The target was a phosphoesterase from Actinomycetota, possibly a single domain of it.

Target sequence: MRIGVISDTHVKTEEDLDRLTEIVHCHFKEINIILHSGDMVDLRVLEVLKDVAKTVAVRGNMDFPDTKKVLPEKIVVEVGGCKIGMMHGWGSPVDLPQRVRREFSDVDCIVFGHSHSFYNQVIDNVLLFNPGSAMDRAFTGQNSLGFLDIDESTDKNCGSISGKIVKI

Starting nanobody, numbered sequentially along its chain: QVQLQESGGGLVQPGGSLRLSCTASESISSLDVVGWYRQISGKERELVARINIPSGHTDYSDSVKGRFTITRDNTKNTVYLQMNSLKRGDTAVYYCNALIFAGGKLYNIWGQGTQVTVSS

Backbone model:
Amino acid sequence: MRIGVISDTHVKTEEDLDRLTEIVHCHFKEINIILHSGDMVDLRVLEVLKDVAKTVAVRGNMDFPDTKKVLPEKIVVEVGGCKIGMMHGWGSPVDLPQRVRREFSDVDCIVFGHSHSFYNQVIDNVLLFNPGSAMDRAFTGQNSLGFLDIDESTDKNCGSISGKIVKI
Amino acid sequence: QVQLQESGGGLVQPGGSLRLSCTASESISSLDVVGWYRQISGKERELVARINIPSGHTDYSDSVKGRFTITRDNTKNTVYLQMNSLKRGDTAVYYCNALIFAGGKLYNIWGQGTQVTVSS
Repeated sequence: MRIGVISDTHVKTEEDLDRLTEIVHCHFKEINIILHSGDMVDLRVLEVLKDVAKTVAVRGNMDFPDTKKVLPEKIVVEVGGCKIGMMHGWGSPVDLPQRVRREFSDVDCIVFGHSHSFYNQVIDNVLLFNPGSAMDRAFTGQNSLGFLDIDESTDKNCGSISGKIVKI
Repeated sequence: QVQLQESGGGLVQPGGSLRLSCTASESISSLDVVGWYRQISGKERELVARINIPSGHTDYSDSVKGRFTITRDNTKNTVYLQMNSLKRGDTAVYYCNALIFAGGKLYNIWGQGTQVTVSS
């Protein structure tokens, strides 16, 4: 099972949407589901992603009011026996992974965003994963997206989950 | 629970054609993704082709592009794999797969497989 993970797309113009379309079609091949961890900002980002794969998303702090109405702040999904918490995150990037870790119990992985900095480390036996920002040019010198790979165990529990950051 | 039944496998000569069928026990329109995978003897199962049901978007592995076509018929609850210009390297067990996201969980459903053998 392979999950495409993308965040902080900040699409505002038609040119941004076209660029996102190119990124997604180039990188999200042979994936089972897409997770977007917030700050789209245009809801049409969901249309681009859903064209490729089933998409689950949470709202970010910069999302438009109409986007915020249709997206949850927080969700848990189950893929290949693994439980994955999702939320955007908030406040200072300092200790953001640790703060986000405390927002979930009984999960194998947490996907977040907000800082525009990729992150791929285990905290308290839970994989913390931030794919970085796919399109921000103002606050990061490196755009990125990610994958989560899941090996389902023979007893239908989470066998393993690992992350990969892809610099774009 | 959704069940998938493959059919249309068999023996064919190189350069020949086959059409595989995958019939779902529920409406195709309720599925998120339907695909064909294959397992060549001694290798891991690999993607061949898939269709995103809501959008109609299709993906193919590089090894089958231009030769295989995935299509659907909603009135028959069936997804097809048209396989043209078959090669010996296409010999494998072909599996239908469906993905359904419901209740916060991604269900990954497999058929039993159908054998395709390409030999002279």

All structures and outcomes below came from computer prediction, with no laboratory measurement.

Step 1 made the edits Gly104Ser/Leu106Gln in the binder's CDR3. Both original residues hydrogen-bonded backbone to backbone with target Glu78, and Leu106 also nestled against target Met1, Asn32, Ile33 and Val79. The pair was predicted to weaken binding greatly, so the starting design remained the incumbent, the best so far. No reliable pose emerged. Polar glutamine may have suited that mostly hydrophobic patch poorly, but this step could not separate the edits.

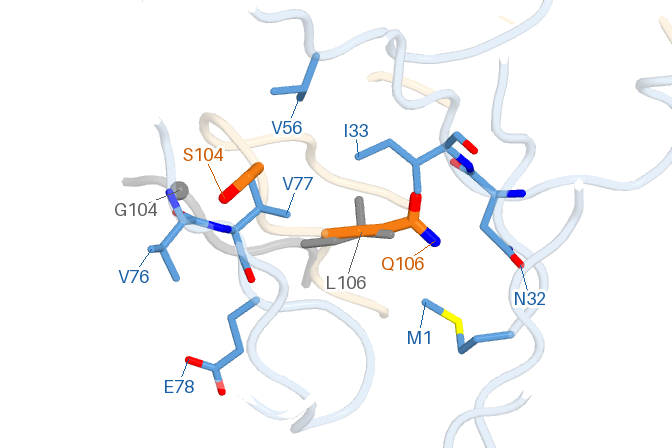
Gly104Ser/Leu106Gln laid onto the earlier pose near target Met1, Ile33 and Glu78, with old side chains gray, new ones orange and target residues blue. Here and below, any dashes link polar atoms that lie close in one sampled model; only those that persist from model to model count as bonds in the text.

Step 2 tried Phe101Trp/Leu106Lys. Binder Phe101, also in CDR3, lay against target Ile33, Lys54, Val56 and Val77, beside the patch that Leu106 covered. Predicted binding weakened sharply, and the binder could not be placed with confidence. Tryptophan may have been too large, and lysine would have brought a charge among nonpolar side chains.

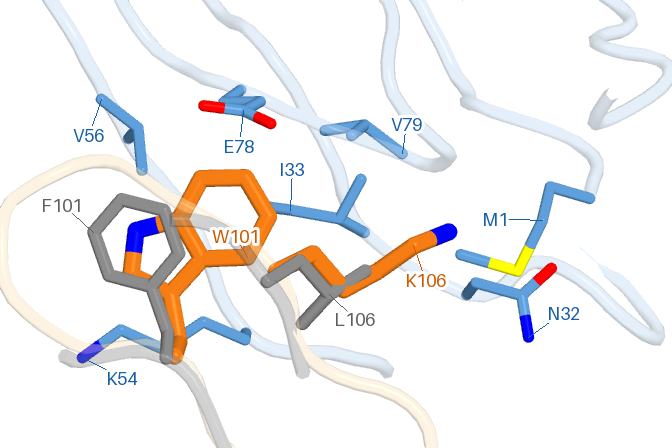
Phe101Trp/Leu106Lys laid onto the earlier pose near target Met1, Ile33, Val56 and Val79.

Arg50Ile/Leu106Tyr followed in step 3, again replacing the leucine next to target Met1, Ile33 and Val79. Binder Arg50, in CDR2, rested on target Glu30 and hydrogen-bonded to the backbone of target Ile31. These edits were predicted to weaken binding severely and left the pose uncertain. Isoleucine could not supply arginine's hydrogen bond, and a rigid tyrosine ring may not have fitted where leucine did.

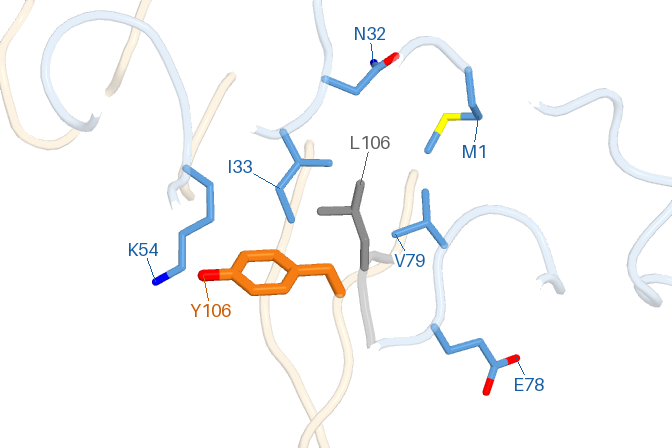
Leu106Tyr laid onto the earlier pose near target Met1, Ile33 and Val79.

Step 4, Arg50Met/Gly104Ser, changed the arginine by the target's Glu30 loop and the glycine paired with target Glu78. The prediction was for much weaker binding, without a dependable pose. Methionine kept a long, flexible side chain but lacked the charge and hydrogen-bond donors that could complement an acidic loop.

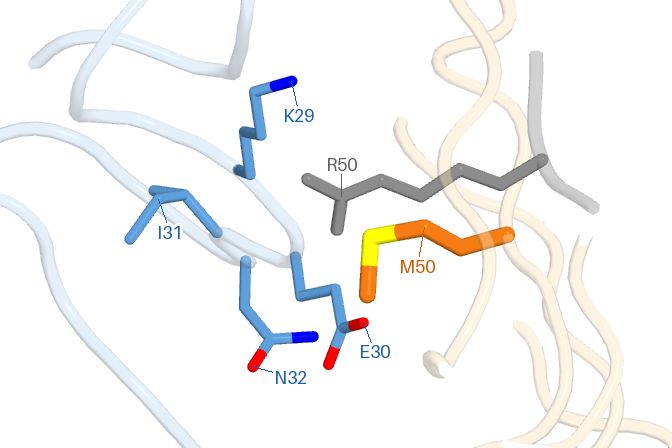
Arg50Met beside target Lys29, Glu30, Ile31 and Asn32.

Step 5 made Gly104Ser alone, at the glycine whose backbone bonded to target Glu78. It was predicted to strengthen binding, and the variant became the incumbent. Serine kept that bond. Elsewhere, binder Asp32 gained a salt bridge to target Lys54, and binder Val33 and Arg50 reached target Asn32, the latter by a hydrogen bond. Binder Ser55 lost its bond to the side chain of target Asp51, and binder Asn108 eased away from target Met1. Being less flexible than glycine, serine may have steadied CDR3 against the target strand. The result suggested that Leu106Gln and Arg50Met had caused the losses in steps 1 and 4.

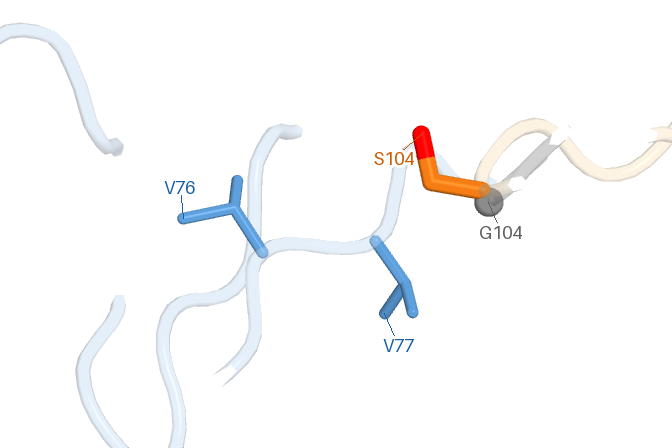
Gly104Ser beside target Val76 and Val77.

With Ser104 carried forward, step 6 introduced Arg50Thr/Leu106Trp. Binder Arg50 now touched target Glu30 and hydrogen-bonded to target Asn32 and the Val52 backbone, while binder Leu106 still met target Met1, Ile33 and Val79. Binding was predicted to weaken drastically, and no convincing pose was found. Threonine was probably too short to replace arginine's contacts, and tryptophan may have overfilled the leucine site.

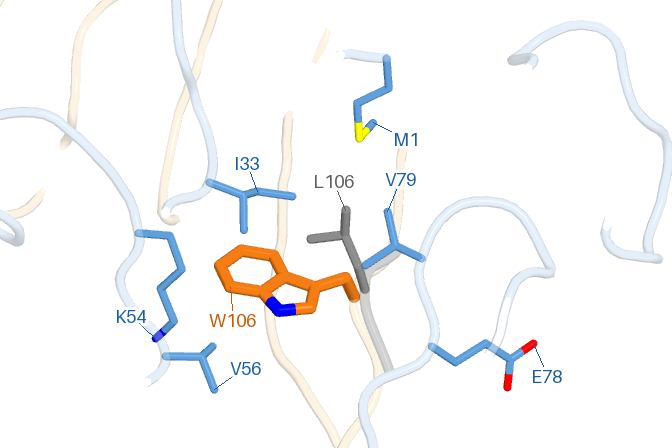
Leu106Trp laid onto the earlier pose near target Met1, Ile33 and Val79.

Step 7 was Lys105Tyr/Asn108Ile, in CDR3. Binder Lys105 lay along target Glu78, and binder Asn108 only grazed target Met1. The edits were predicted to weaken binding substantially, leaving the binder's placement unresolved. Such modest contacts did not explain so large a loss, although the new side chains might have altered the loop's shape.

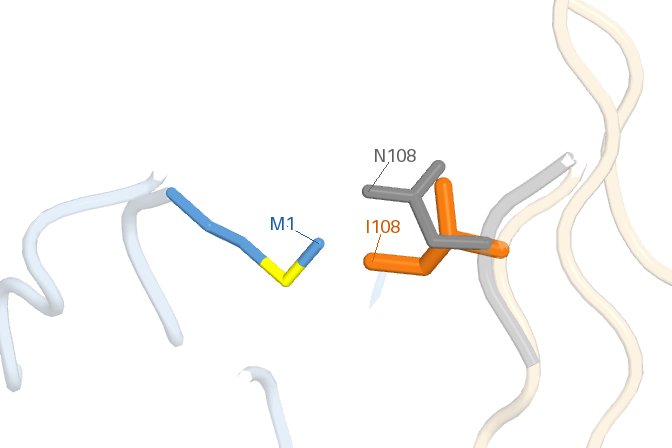
Asn108Ile laid onto the earlier pose near target Met1.

Step 8 combined Asp32Trp/Ser55Arg. Binder Asp32, in CDR1, formed the salt bridge with target Lys54, and binder Ser55, in CDR2, sat against target Asp51 and hydrogen-bonded to its backbone. Far weaker binding was predicted, with no trustworthy pose. Tryptophan removed the charge that complemented the lysine. Arginine might seem a good partner for Asp51, but perhaps only a small residue fitted so close to the target helix.

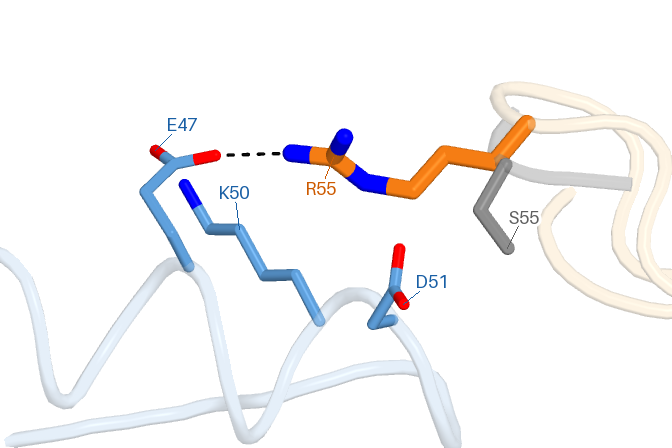
Ser55Arg beside target Glu47, Lys50 and Asp51.

In step 9, His57Glu/Asp59Tyr altered CDR2. Binder His57 leaned on target Asp51 and Val52, while binder Asp59 touched target Glu30 and hydrogen-bonded to its backbone. The pair was predicted to weaken binding markedly. Tyr59 lay against target Lys29 and Glu30 and hydrogen-bonded to the latter, but Glu57 only brushed target His25, Asp51 and Val52. Binder Leu47 and Arg50 lost their packing on target Glu30, as did binder Asn52 on target Val52. Asp51 may have repelled the glutamate, or the tyrosine may have displaced its neighbours.

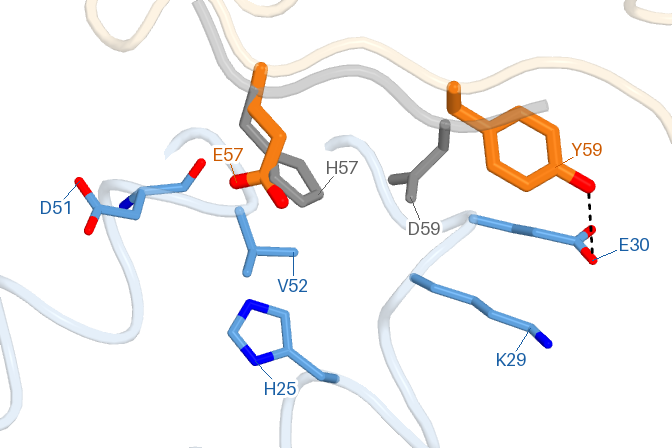
His57Glu/Asp59Tyr among target His25, Lys29, Glu30, Asp51 and Val52.

Step 10 made Val33Ala/Leu99Asn, in CDR1 and CDR3 respectively. Both old side chains pressed against target Asn32. Together the edits were predicted to strengthen binding, and this design became the incumbent. Ala33 made no lasting target contact, whereas Asn99 hydrogen-bonded to target Asn32. Binder Asn108 returned to target Met1 and gained a hydrogen bond to target Glu152. The binder's Asp32 salt bridge disappeared, along with Arg50's contacts to target Glu30 and Asn32. A polar partner plausibly suited the target's amide better than hydrocarbon did, though neither edit was tested alone.

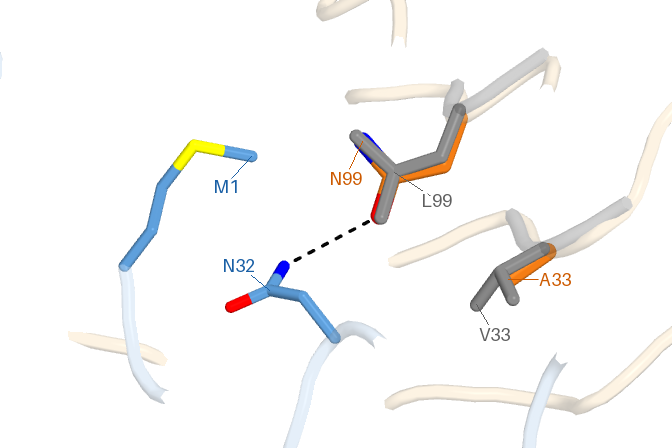
Val33Ala/Leu99Asn near target Met1 and Asn32.

From the design carrying Ala33, Asn99 and Ser104, step 11 tried Asn99His/Lys105Arg. Binder Asn99 bonded to target Asn32, and binder Lys105 now made a salt bridge with target Glu78. Predicted binding weakened, and the incumbent stayed. His99 kept the hydrogen bond and added packing on target Asn32, while Arg105 preserved the salt bridge, so the contacts offered no clear explanation.

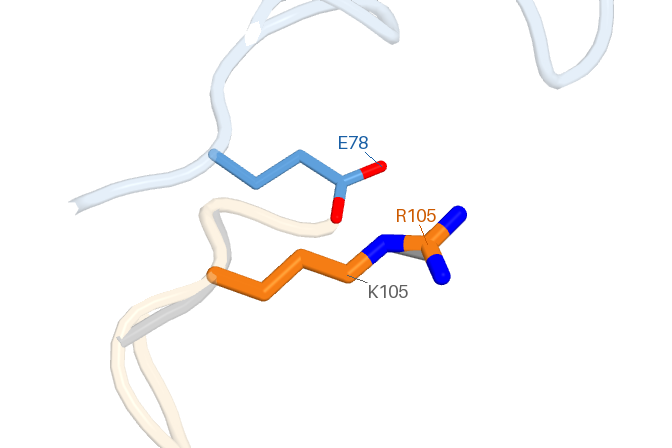
Lys105Arg beside target Glu78.

Step 12, Ser104Thr/Lys105Val, replaced the serine bonded to the backbone of target Glu78 and the lysine paired with its side chain. Binding was predicted to stay about the same, and the incumbent was retained. Thr104 kept the backbone bond and touched target Ile75. Val105 rested on target Glu78 without a salt bridge, and binder Arg50 bonded to the target's Val52 backbone. The salt bridge therefore seemed dispensable in this combination, perhaps because threonine and valine both favor the extended backbone needed for strand pairing.

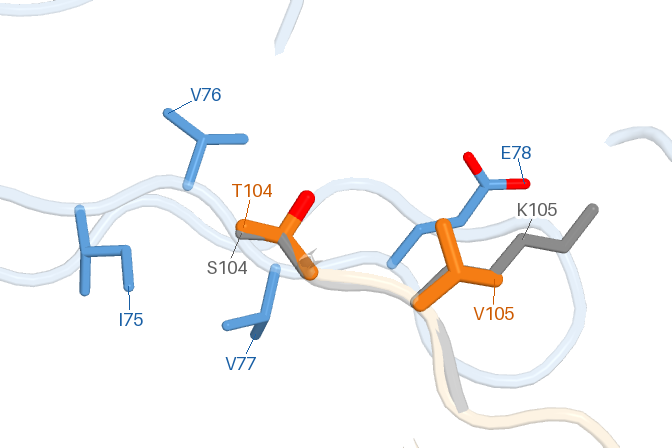
Ser104Thr/Lys105Val along target Ile75, Val76, Val77 and Glu78.

Step 13 made the single CDR2 edit Asn52Ser. Binder Asn52 hydrogen-bonded to the backbones of target Lys50 and Asp51 and touched target Val52. The edit was predicted to weaken binding. Serine lost those bonds and only skimmed target Asp51 and Val52, probably because it lacked asparagine's reach to the target helix.

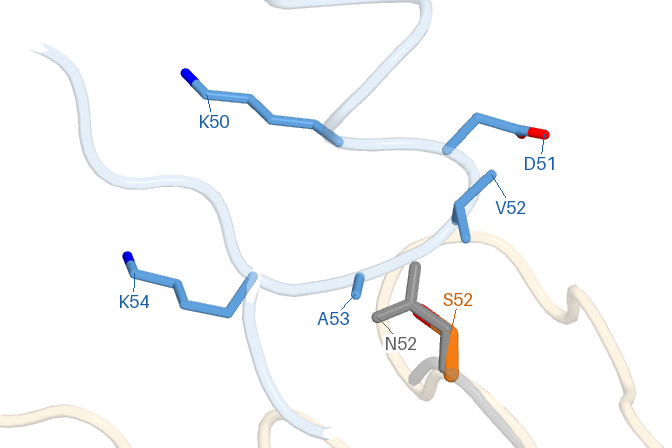
Asn52Ser beside target Lys50, Asp51, Val52 and Lys54.

Step 14 paired Asn52Gln/Phe101Tyr, changing the asparagine bonded to that helix and the phenylalanine set against target Ile33, Lys54, Val56 and Val77. The predicted result was a large weakening of binding. The binder moved to a different pose, with Gln52 hydrogen-bonded to target Asn125 and Tyr101 against target Val122 and Asn125. Glutamine's extra length or tyrosine's hydroxyl may have spoiled the fit at the original site.

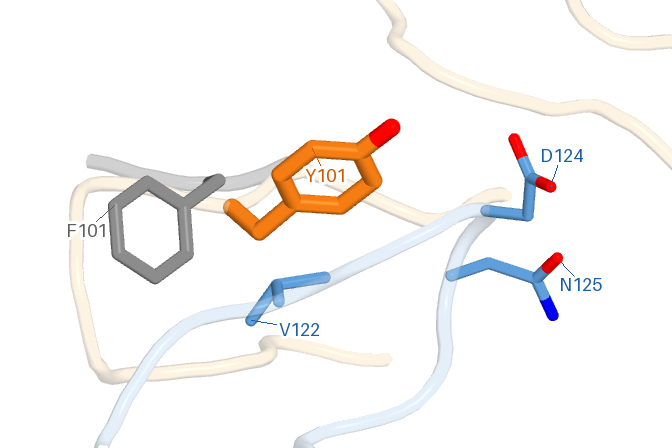
Phe101Tyr near target Val122, Asp124 and Asn125, with the old binder laid onto the new pose.

Step 15 tested Asp32Ser/Ser55Leu. Binder Asp32 touched target Lys54, and binder Ser55 still lay against target Asp51, bonded to its backbone. These edits were predicted to weaken binding greatly and yielded no credible pose. As in step 8, the binder had lost an acid near Lys54 and gained bulk beside the helix, and either could have been responsible.

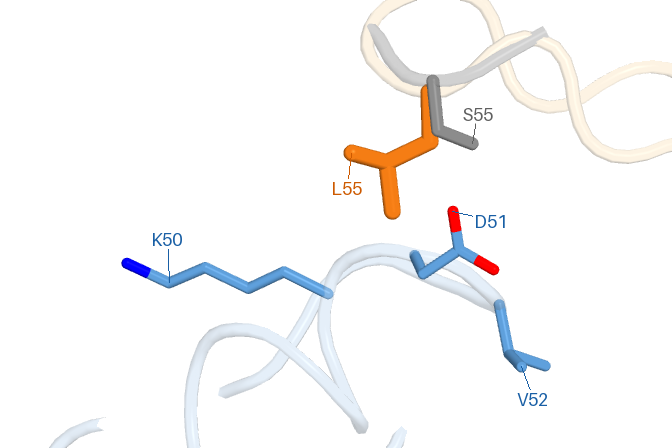
Ser55Leu laid onto the earlier pose near target Lys50, Asp51 and Val52.

The best design was that of step 10, Val33Ala/Leu99Asn/Gly104Ser. Its interface was modelled with confidence, and it was predicted to bind far more strongly than the starting nanobody.

Final sequence: QVQLQESGGGLVQPGGSLRLSCTASESISSLDAVGWYRQISGKERELVARINIPSGHTDYSDSVKGRFTITRDNTKNTVYLQMNSLKRGDTAVYYCNANIFAGSKLYNIWGQGTQVTVSS

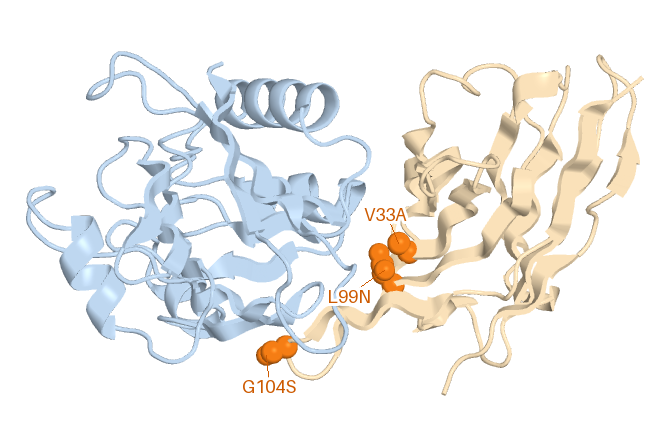
The whole final complex, with the target pale blue, the binder pale orange and the side chains that differ from the start as orange spheres.

The predictions favored a CDR3 that paired its backbone with target Glu78 and covered the neighbouring hydrophobic surface, using Phe101 against target Ile33, Val56 and Val77, and Leu106 against target Met1, Ile33 and Val79. Serine was preferred to glycine at binder position 104, and threonine there with valine at 105 did about as well as serine with lysine. Asn99, accompanied by Ala33, gave target Asn32 a polar partner, and binder Asn108 reached target Met1 and Glu152. Against the target helix, the favored binder residues were Asn52 for backbone hydrogen bonds, a small Ser55 and His57, with Asp32 close to target Lys54.

The predictions disfavored shortening binder Asn52. They also argued against polar, charged or aromatic replacements for Leu106, larger rings at 101, bulk at 55 and acid at 57, and against giving up Asp32 or Arg50, although the arginine had no steady contact in the final model. Those latter cautions rested on paired edits, so they were less certain for any one position.